Target, the bacterial divalent-cation tolerance protein CutA: MSKNNQYGIVMTTTDSQDEAARLAQGLVEQKLAACVQILNITSYYAWEGKIENSPEYLMLIKTNQGCYDDVEQFLTQHHSYDVPEIVQAPIQRGLPAYLQWIDENTR

Starting antibody Fv: VH: QVQLQQSGPEVVKPGASVKMSCKASGYTFTDYFMHWVRQKPGQGLDWIGYILIAAGITDYDEKFKGKATLTSDTSTSTAYMELSSLRSEDTAVYYCARSAGFPHRRNPFDYWGQGTLVTVSS VL: DIVMTQSPDSLAVSLGERVTMNCKSSQSDDPYLLLEGLLAWYQQKPGQSPKLLIYWASTRHSGVPDRFSGSGSGTDFTLTISSVQAEDVAVYYCQQKLPTVTFGGGTKLEIK

The predicted pose of the binder on its target:
Amino acid sequence: MSKNNQYGIVMTTTDSQDEAARLAQGLVEQKLAACVQILNITSYYAWEGKIENSPEYLMLIKTNQGCYDDVEQFLTQHHSYDVPEIVQAPIQRGLPAYLQWIDENTR
Amino acid sequence: QVQLQQSGPEVVKPGASVKMSCKASGYTFTDYFMHWVRQKPGQGLDWIGYILIAAGITDYDEKFKGKATLTSDTSTSTAYMELSSLRSEDTAVYYCARSAGFPHRRNPFDYWGQGTLVTVSS
Amino acid sequence: DIVMTQSPDSLAVSLGERVTMNCKSSQSDDPYLLLEGLLAWYQQKPGQSPKLLIYWASTRHSGVPDRFSGSGSGTDFTLTISSVQAEDVAVYYCQQKLPTVTFGGGTKLEIK
Repeated sequence: MSKNNQYGIVMTTTDSQDEAARLAQGLVEQKLAACVQILNITSYYAWEGKIENSPEYLMLIKTNQGCYDDVEQFLTQHHSYDVPEIVQAPIQRGLPAYLQWIDENTR
Repeated sequence: QVQLQQSGPEVVKPGASVKMSCKASGYTFTDYFMHWVRQKPGQGLDWIGYILIAAGITDYDEKFKGKATLTSDTSTSTAYMELSSLRSEDTAVYYCARSAGFPHRRNPFDYWGQGTLVTVSS
Repeated sequence: DIVMTQSPDSLAVSLGERVTMNCKSSQSDDPYLLLEGLLAWYQQKPGQSPKLLIYWASTRHSGVPDRFSGSGSGTDFTLTISSVQAEDVAVYYCQQKLPTVTFGGGTKLEIK
């Protein structure tokens, strides 16, 4: 049945490709994520009365919901940003074989 | 213009508590961490802890847990540190220092207060 | 526990000399942590509070003279003053953030 795990994409960003790669490797090695995809992005945000932008790397961390707290803890311990973006979007539906693969590669 | 104005010097006896202040001006107080740092006479800098002003979230170096308590008052843009159970080795200058908390930041301590001297003597 | 080790403890130089001081982090065992983005240098002149000089290992803070530069990677970092001025008499501290904030023991610069 589909109720044993819920799945999600945890998202975080960093301006360092090396940091993104190190975080991605650690998440997969510790079975906190089945897959981490890294994308080049440009972030726009307000800071001290101005709109700023900067190039960053967006990480899409594919995992099961049971791992979220451990993913958050790993990111807060190793991410260099003072207050990193760490948010989860739920996967409401997915290819069953892919979702099972997430289960097999996460804690 | 960013300013961090700390309260004046304190002379206290062993066992007492002291509460010192750090009044911020010239920036958005709630966008920042406020850190506190101890410097004993003739010695280096020891980080005590921080308060993330917007959320009221605190964290402390292990040796200051139970010793220091960090609070803030956003209506007056003032951060506070209370030190309890003072001993002679707590005699030091205590600094406040800010770092930006949001967004996408790895921020140093870019502004420091002038320091508050606490003297613990019998 | 992170230890930031600075060397030398003190040095005395003539005006105009080039000065190099070092900061080493014990954090080399964490393969997932990128240290360059966490390293800053502060200057503390006698009787004054510390002031930021360098952050992110090599970025000069606004208003800091060009004679100050930072470099380094991994766990080894260097602050250089290309031509020492009289007003540079101070103690210099390195700082690393994460998992907690840790300062080095300082390097005292004097003019002989």

The site on CutA spans a helical patch around Arg22, Gly26, Phe74 and His78, the strand residues Tyr45 and Trp47, and loops carrying Asp15, Glu48 and His79 through Val83. At the start, light-chain CDR-L1 covers the helical patch, heavy-chain CDR-H1 meets Trp47 and Glu48, and CDR-H3 reaches from Tyr45 to Asp82. Numbering runs sequentially along each chain.

Every structure and outcome here is computed, and none is measured in an experiment. Each round edits the best design so far, called the reference, and is compared with it.

What does light-chain p.Leu34Asp do in round 1?

Prediction: It gives a better predicted binder and becomes the reference. The CDR-L1 leucine rests against target Asp18, whereas the aspartate just grazes target Arg22. Elsewhere, heavy-chain Arg106 gains a salt bridge to target Asp82. A polar side chain may suit this charged patch, though the benefit could be indirect.

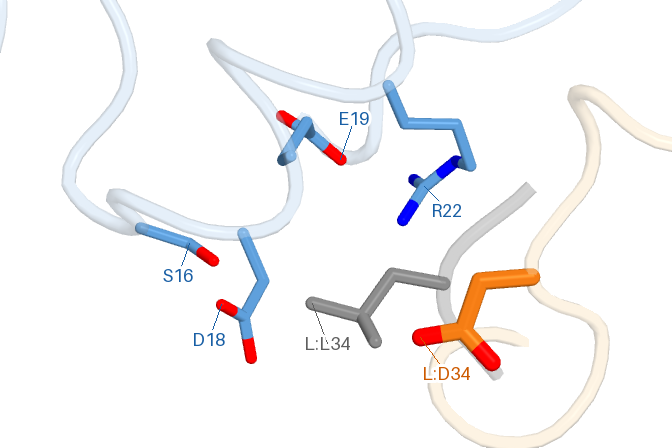
Light-chain p.Leu34Asp near target Asp18 and Arg22, with the old side chain gray, the new one orange and target residues blue. Each close-up shows one of several predicted models, with close polar atoms joined by dashes; the text counts only contacts that most of the models share.

How do heavy-chain p.Thr28Lys and light-chain p.Asp34Glu fare in round 2?

Prediction: The pair makes a poorer predicted binder and is dropped. The longer glutamate forms a salt bridge with target Arg22. But Thr28 packs and hydrogen-bonds against target Glu48, and lysine finds no lasting contact despite its complementary charge. The bonds from heavy-chain Asp31 to Glu48 and Arg106 to Asp82 also go. These losses plausibly outweigh the new bridge.

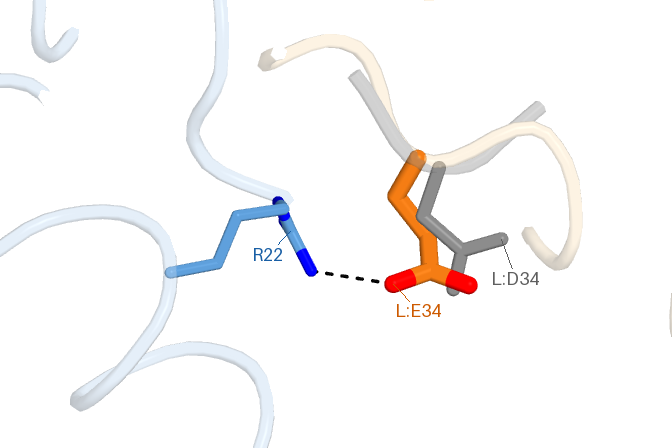
Light-chain p.Asp34Glu beside target Arg22.

Round 3 tries heavy-chain p.Ala100Met. What follows?

Prediction: Modelled binding is about the same, so alanine stays. Both side chains sit against target Trp47 from CDR-H3. Methionine offers the ring more nonpolar surface but picks up no new partner.

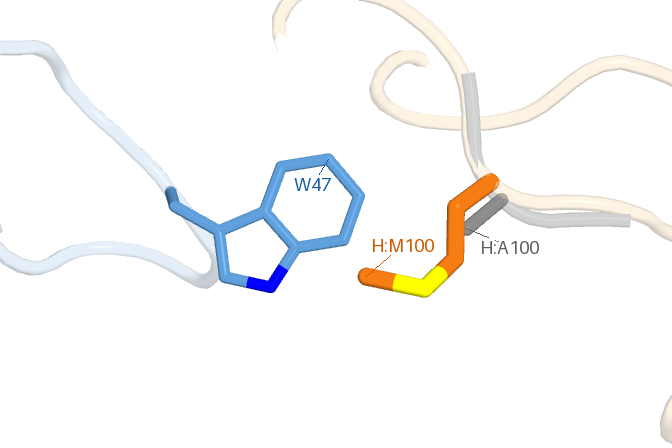
Heavy-chain p.Ala100Met beside target Trp47.

What comes of heavy-chain p.Asp31Asn and p.Arg105Ser with light-chain p.Leu98Tyr in round 4?

Prediction: This is a poorer predicted binder, and the reference stands. Asn31 keeps target Trp47 but loses the hydrogen bond to the Glu48 backbone. Ser105 trades arginine's packing on target Asp15 and Tyr81 for hydrogen bonds to the backbone of Asp82 and Val83, while neighboring Arg106 shifts toward Asp15. Tyr98 leans on target Gln77, which leucine only brushes. With so much rearranged, no single edit can be blamed.

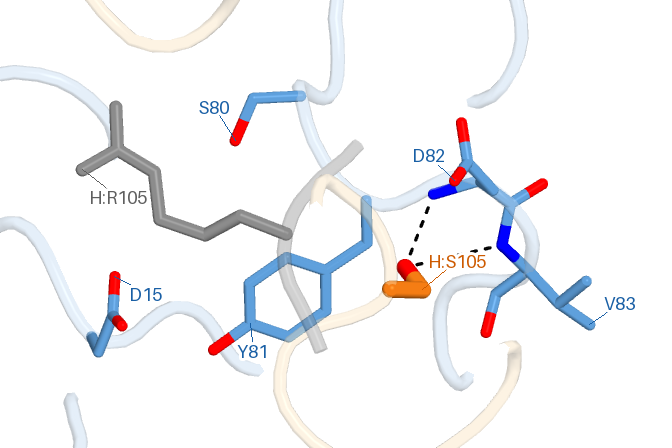
Heavy-chain p.Arg105Ser among target Asp15 and Ser80 through Val83.

And heavy-chain p.Phe102Pro and p.Asn107His with light-chain p.Leu98Gln, in round 5?

Prediction: A better predicted binder results, and all three edits carry forward. Pro102 lies against target Val83 as phenylalanine does, although heavy-chain Phe33 loses touch with that valine. His107, like asparagine, only skims target Asp82. Gln98 adds a hydrogen bond to the backbone of target Gln77, which leucine's side chain cannot make. That bond may help, as may a stiffer CDR-H3, but the contributions are not separated.

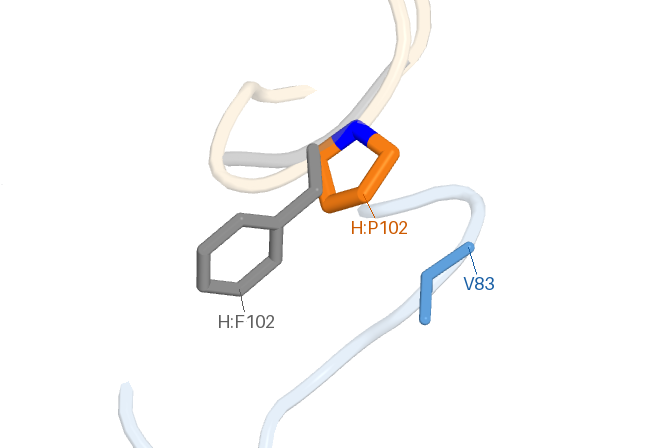
Heavy-chain p.Phe102Pro beside target Val83.

What happens when round 6 pairs heavy-chain p.Ala100Met with light-chain p.Glu36Asp?

Prediction: The design is a better predicted binder, and both edits join the reference. Methionine again takes over alanine's contact with target Trp47, and neither acid at light-chain position 36 holds a steady target contact. The contacts do not explain the gain. Methionine alone was neutral on an earlier reference, so the cause could be Asp36, the pairing or the changed background.

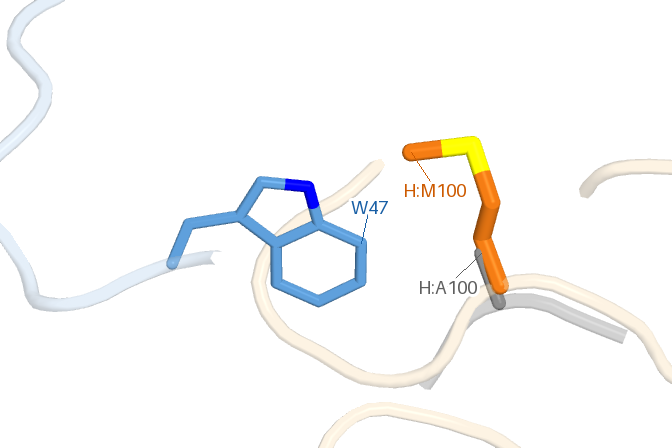
Heavy-chain p.Ala100Met against target Trp47.

Where do heavy-chain p.Gly101Leu and light-chain p.Tyr32Asn lead in round 7?

Prediction: They yield a far poorer predicted binder and are discarded. No reliable complex emerges, so only the old contacts can be read. Gly101 sits at the fringe of target Trp47. Light-chain Tyr32 packs against target Gly26, Phe74 and His78, hydrogen-bonds to Glu29, and makes a backbone hydrogen bond with Arg22. Asparagine probably cannot cover that surface, and leucine may strain CDR-H3.

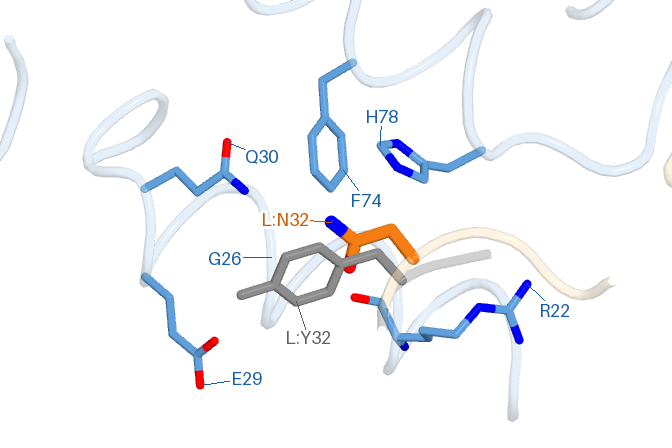
Light-chain p.Tyr32Asn, laid onto the reference pose, near target Arg22, Gly26, Glu29, Phe74 and His78.

What does heavy-chain p.Asp31Asn do alone in round 8?

Prediction: Aspartate stays, because the variant is a poorer predicted binder. Asp31 sits close to the like charge of target Glu48 while bonding to its backbone. Asparagine removes that repulsion, keeps Trp47 and makes its own hydrogen bond to Glu48. However, heavy-chain Thr28 loses its packing on Glu48 and heavy-chain Tyr32 loses its hydrogen bond there. The surrounding network seems to matter more than the charge mismatch.

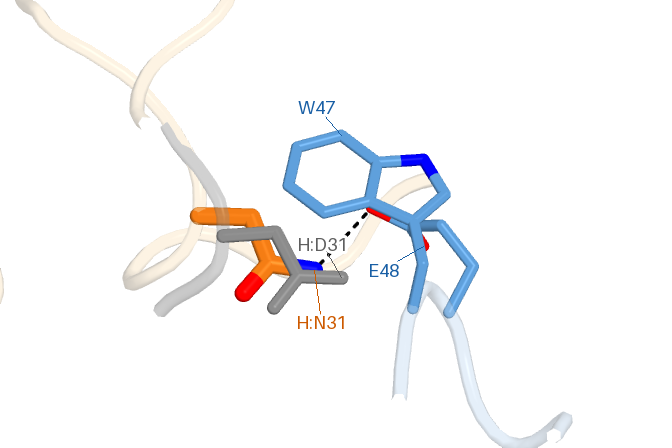
Heavy-chain p.Asp31Asn beside target Trp47 and Glu48.

How does light-chain p.Tyr32Lys compare in round 9?

Prediction: It is a much poorer predicted binder and is set aside. Lysine could in principle pair with target Glu29, but the antibody finds no dependable placement. This lone edit shows the design's reliance on the tyrosine, probably because a flexible, charged chain cannot replace a flat ring against target Gly26, Phe74 and His78.

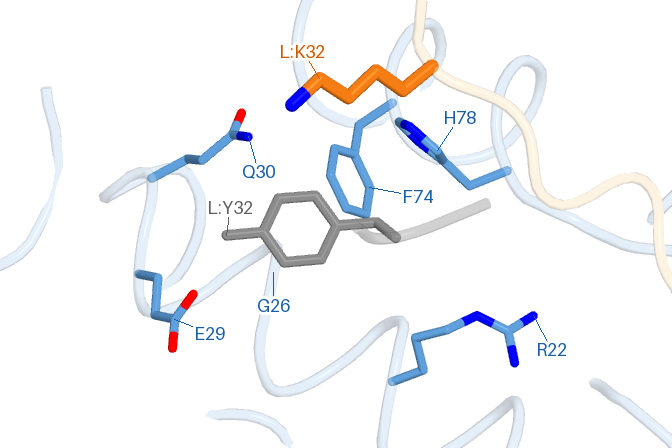
Light-chain p.Tyr32Lys, laid onto the reference pose, near target Gly26, Glu29, Phe74 and His78.

Round 10 combines heavy-chain p.Pro102Phe, p.Pro103His and p.His104Pro. What is the effect?

Prediction: The result is a far poorer predicted binder, and none is kept. In the reference these residues rest on target Val83, Tyr45 and Trp47, respectively. The variant has no trustworthy pose. Proline restricts the backbone, so relocating prolines may reshape this stretch of CDR-H3.

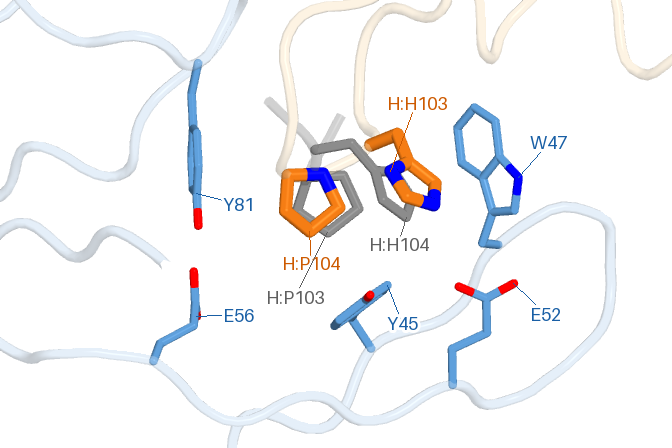
Heavy-chain p.His104Pro and p.Pro103His near target Tyr45, Trp47 and Tyr81.

What about heavy-chain p.Tyr32Lys with light-chain p.Tyr32Leu in round 11?

Prediction: Both tyrosines stay, as this is a far poorer predicted binder. Its position on the target is unresolved. The heavy-chain tyrosine packs on target Trp47 and hydrogen-bonds to Glu48, a dual role lysine may struggle to fill. On the light chain, leucine is nonpolar but has neither a ring for the helical patch nor a hydroxyl for target Glu29. Either loss could be responsible.

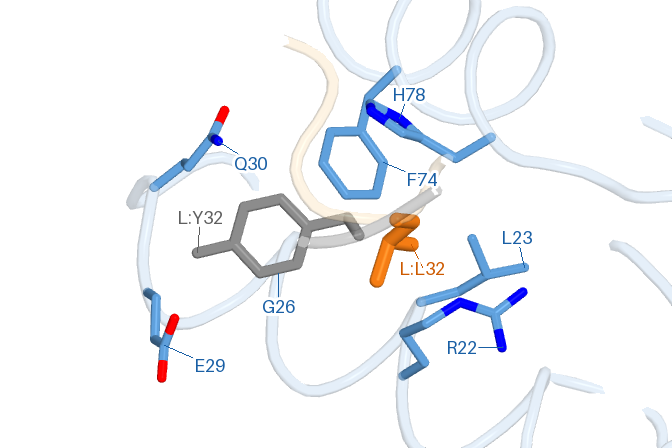
Light-chain p.Tyr32Leu, laid onto the reference pose, near target Gly26, Glu29, Phe74 and His78.

How does round 12 go, with heavy-chain p.Asp31Phe, p.Pro102Phe and p.Arg105His?

Prediction: A much poorer predicted binder leaves the reference unchanged. No credible arrangement shows where the new residues sit. Phenylalanine cannot make Asp31's side-chain hydrogen bonds near target Glu48. Histidine, shorter and mostly neutral, is unlikely to reproduce Arg105's salt bridge to target Asp15 and packing on Ser80 and Tyr81. Phe102 contacted target Val83 in earlier references, so it need not be the cause.

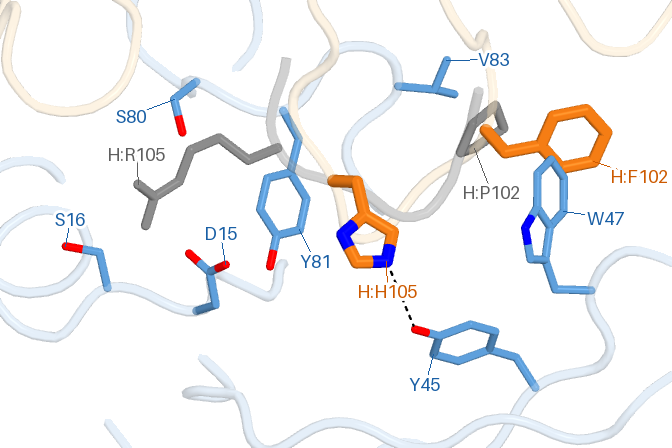
Heavy-chain p.Arg105His and p.Pro102Phe near target Asp15, Ser80, Tyr81 and Val83.

What do heavy-chain p.Tyr27Arg and p.His104Met bring in round 13?

Prediction: They make a far poorer predicted binder and are left behind. Tyr27 brushes target Glu48, but arginine forms no stable contact, and neighboring Thr28 loses its hydrogen bonds to Glu48. Met104 gives up histidine's packing on target Trp47 for glancing contacts with Tyr45, Tyr81 and Val83. Both edits may loosen the hold on Trp47 and Glu48.

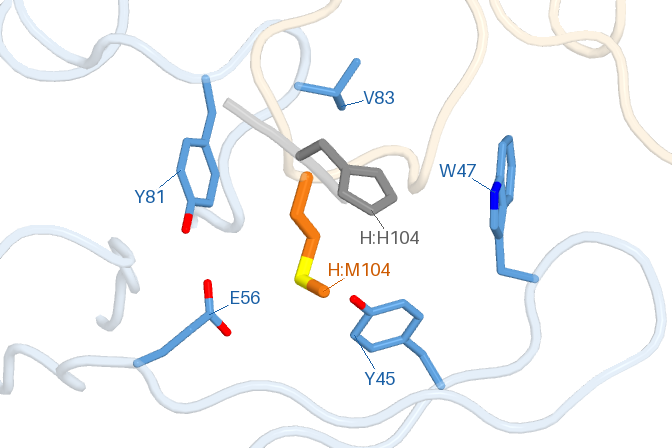
Heavy-chain p.His104Met among target Tyr45, Trp47, Tyr81 and Val83.

What does heavy-chain p.Pro103Leu change in round 14?

Prediction: This single edit gives a far poorer predicted binder, so proline remains. Pro103 rests on target Tyr45. Leucine instead packs on target Pro84 and Glu85 and forms a backbone-to-backbone hydrogen bond with Val83, while heavy-chain Arg105 loses its packing on target Ser80. The new contacts apparently cannot replace the proline's fit against Tyr45 or its constraint on the loop.

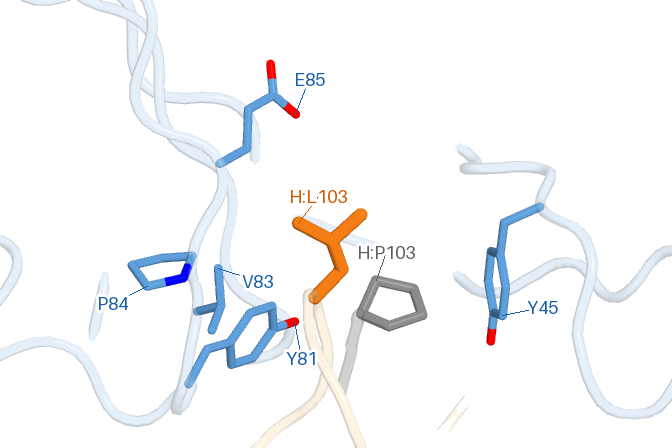
Heavy-chain p.Pro103Leu near target Tyr45, Val83, Pro84 and Glu85.

Round 15 joins heavy-chain p.Asp31Val to light-chain p.Tyr32Trp. How do they fare?

Prediction: The design is a much poorer predicted binder and is not retained. Tryptophan covers the same helical patch as tyrosine but loses the hydrogen bond to target Glu29. Val31 keeps target Trp47 without bonding to Glu48, and heavy-chain Thr28 and Tyr32 also lose hydrogen bonds there. Light-chain Asp34 gains a salt bridge to target Arg22, which seems unable to offset these polar losses.

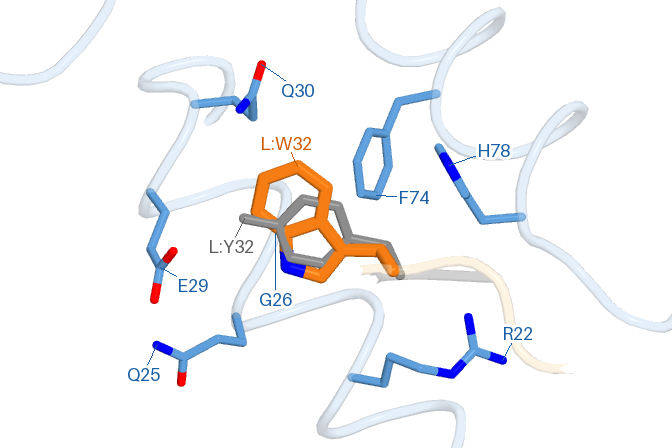
Light-chain p.Tyr32Trp near target Arg22, Gly26, Glu29, Phe74 and His78.

What follows from heavy-chain p.Phe33Leu and light-chain p.Leu33Pro in round 16?

Prediction: This pair makes a far poorer predicted binder and is dropped. Phe33 lies against target Asp82 and light-chain Leu33 against target His78, but the variant's placement is too uncertain to read. Leucine offers less surface than phenylalanine, and proline might distort CDR-L1 beside Tyr32.

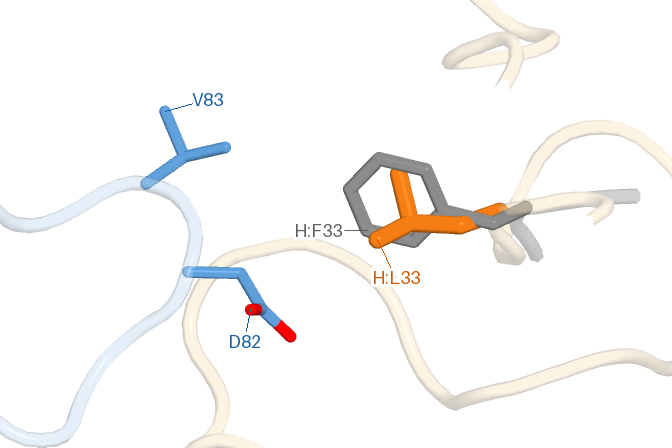
Heavy-chain p.Phe33Leu near target Asp82 and Val83.

The best design is the one from round 6, carrying heavy-chain p.Ala100Met, p.Phe102Pro and p.Asn107His with light-chain p.Leu34Asp, p.Glu36Asp and p.Leu98Gln. It is a far better predicted binder than the start, though its modelled interface is only moderately certain.

Final antibody Fv: VH: QVQLQQSGPEVVKPGASVKMSCKASGYTFTDYFMHWVRQKPGQGLDWIGYILIAAGITDYDEKFKGKATLTSDTSTSTAYMELSSLRSEDTAVYYCARSMGPPHRRHPFDYWGQGTLVTVSS VL: DIVMTQSPDSLAVSLGERVTMNCKSSQSDDPYLDLDGLLAWYQQKPGQSPKLLIYWASTRHSGVPDRFSGSGSGTDFTLTISSVQAEDVAVYYCQQKQPTVTFGGGTKLEIK

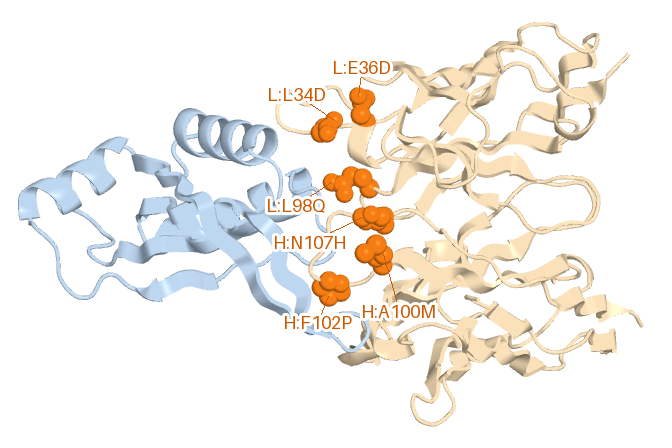
The whole final complex, with the target pale blue, the antibody pale orange and side chains that differ from the start as orange spheres.

Against CutA, the predictions favor a tyrosine at light-chain position 32, offering a ring to target Gly26, Phe74 and His78 and a hydroxyl to Glu29. They also favor heavy-chain Pro103 against target Tyr45, and Asp31 within the polar network that heavy-chain Thr28 and Tyr32 help form around target Glu48. These three preferences are each backed by a single edit.

With less direct support, they favor covering target Trp47 with heavy-chain Tyr32, Met100 and His104, and meeting target Asp15 and Asp82 with positive charges from heavy-chain Arg105 and Arg106 and light-chain Lys97. At the margins, light-chain Asp34 is preferred to leucine, and Gln98 supplies a hydrogen bond to target Gln77. The changes to avoid are replacing light-chain Tyr32 or heavy-chain Pro103, and disturbing the Glu48 network for a charge match that looks attractive in isolation.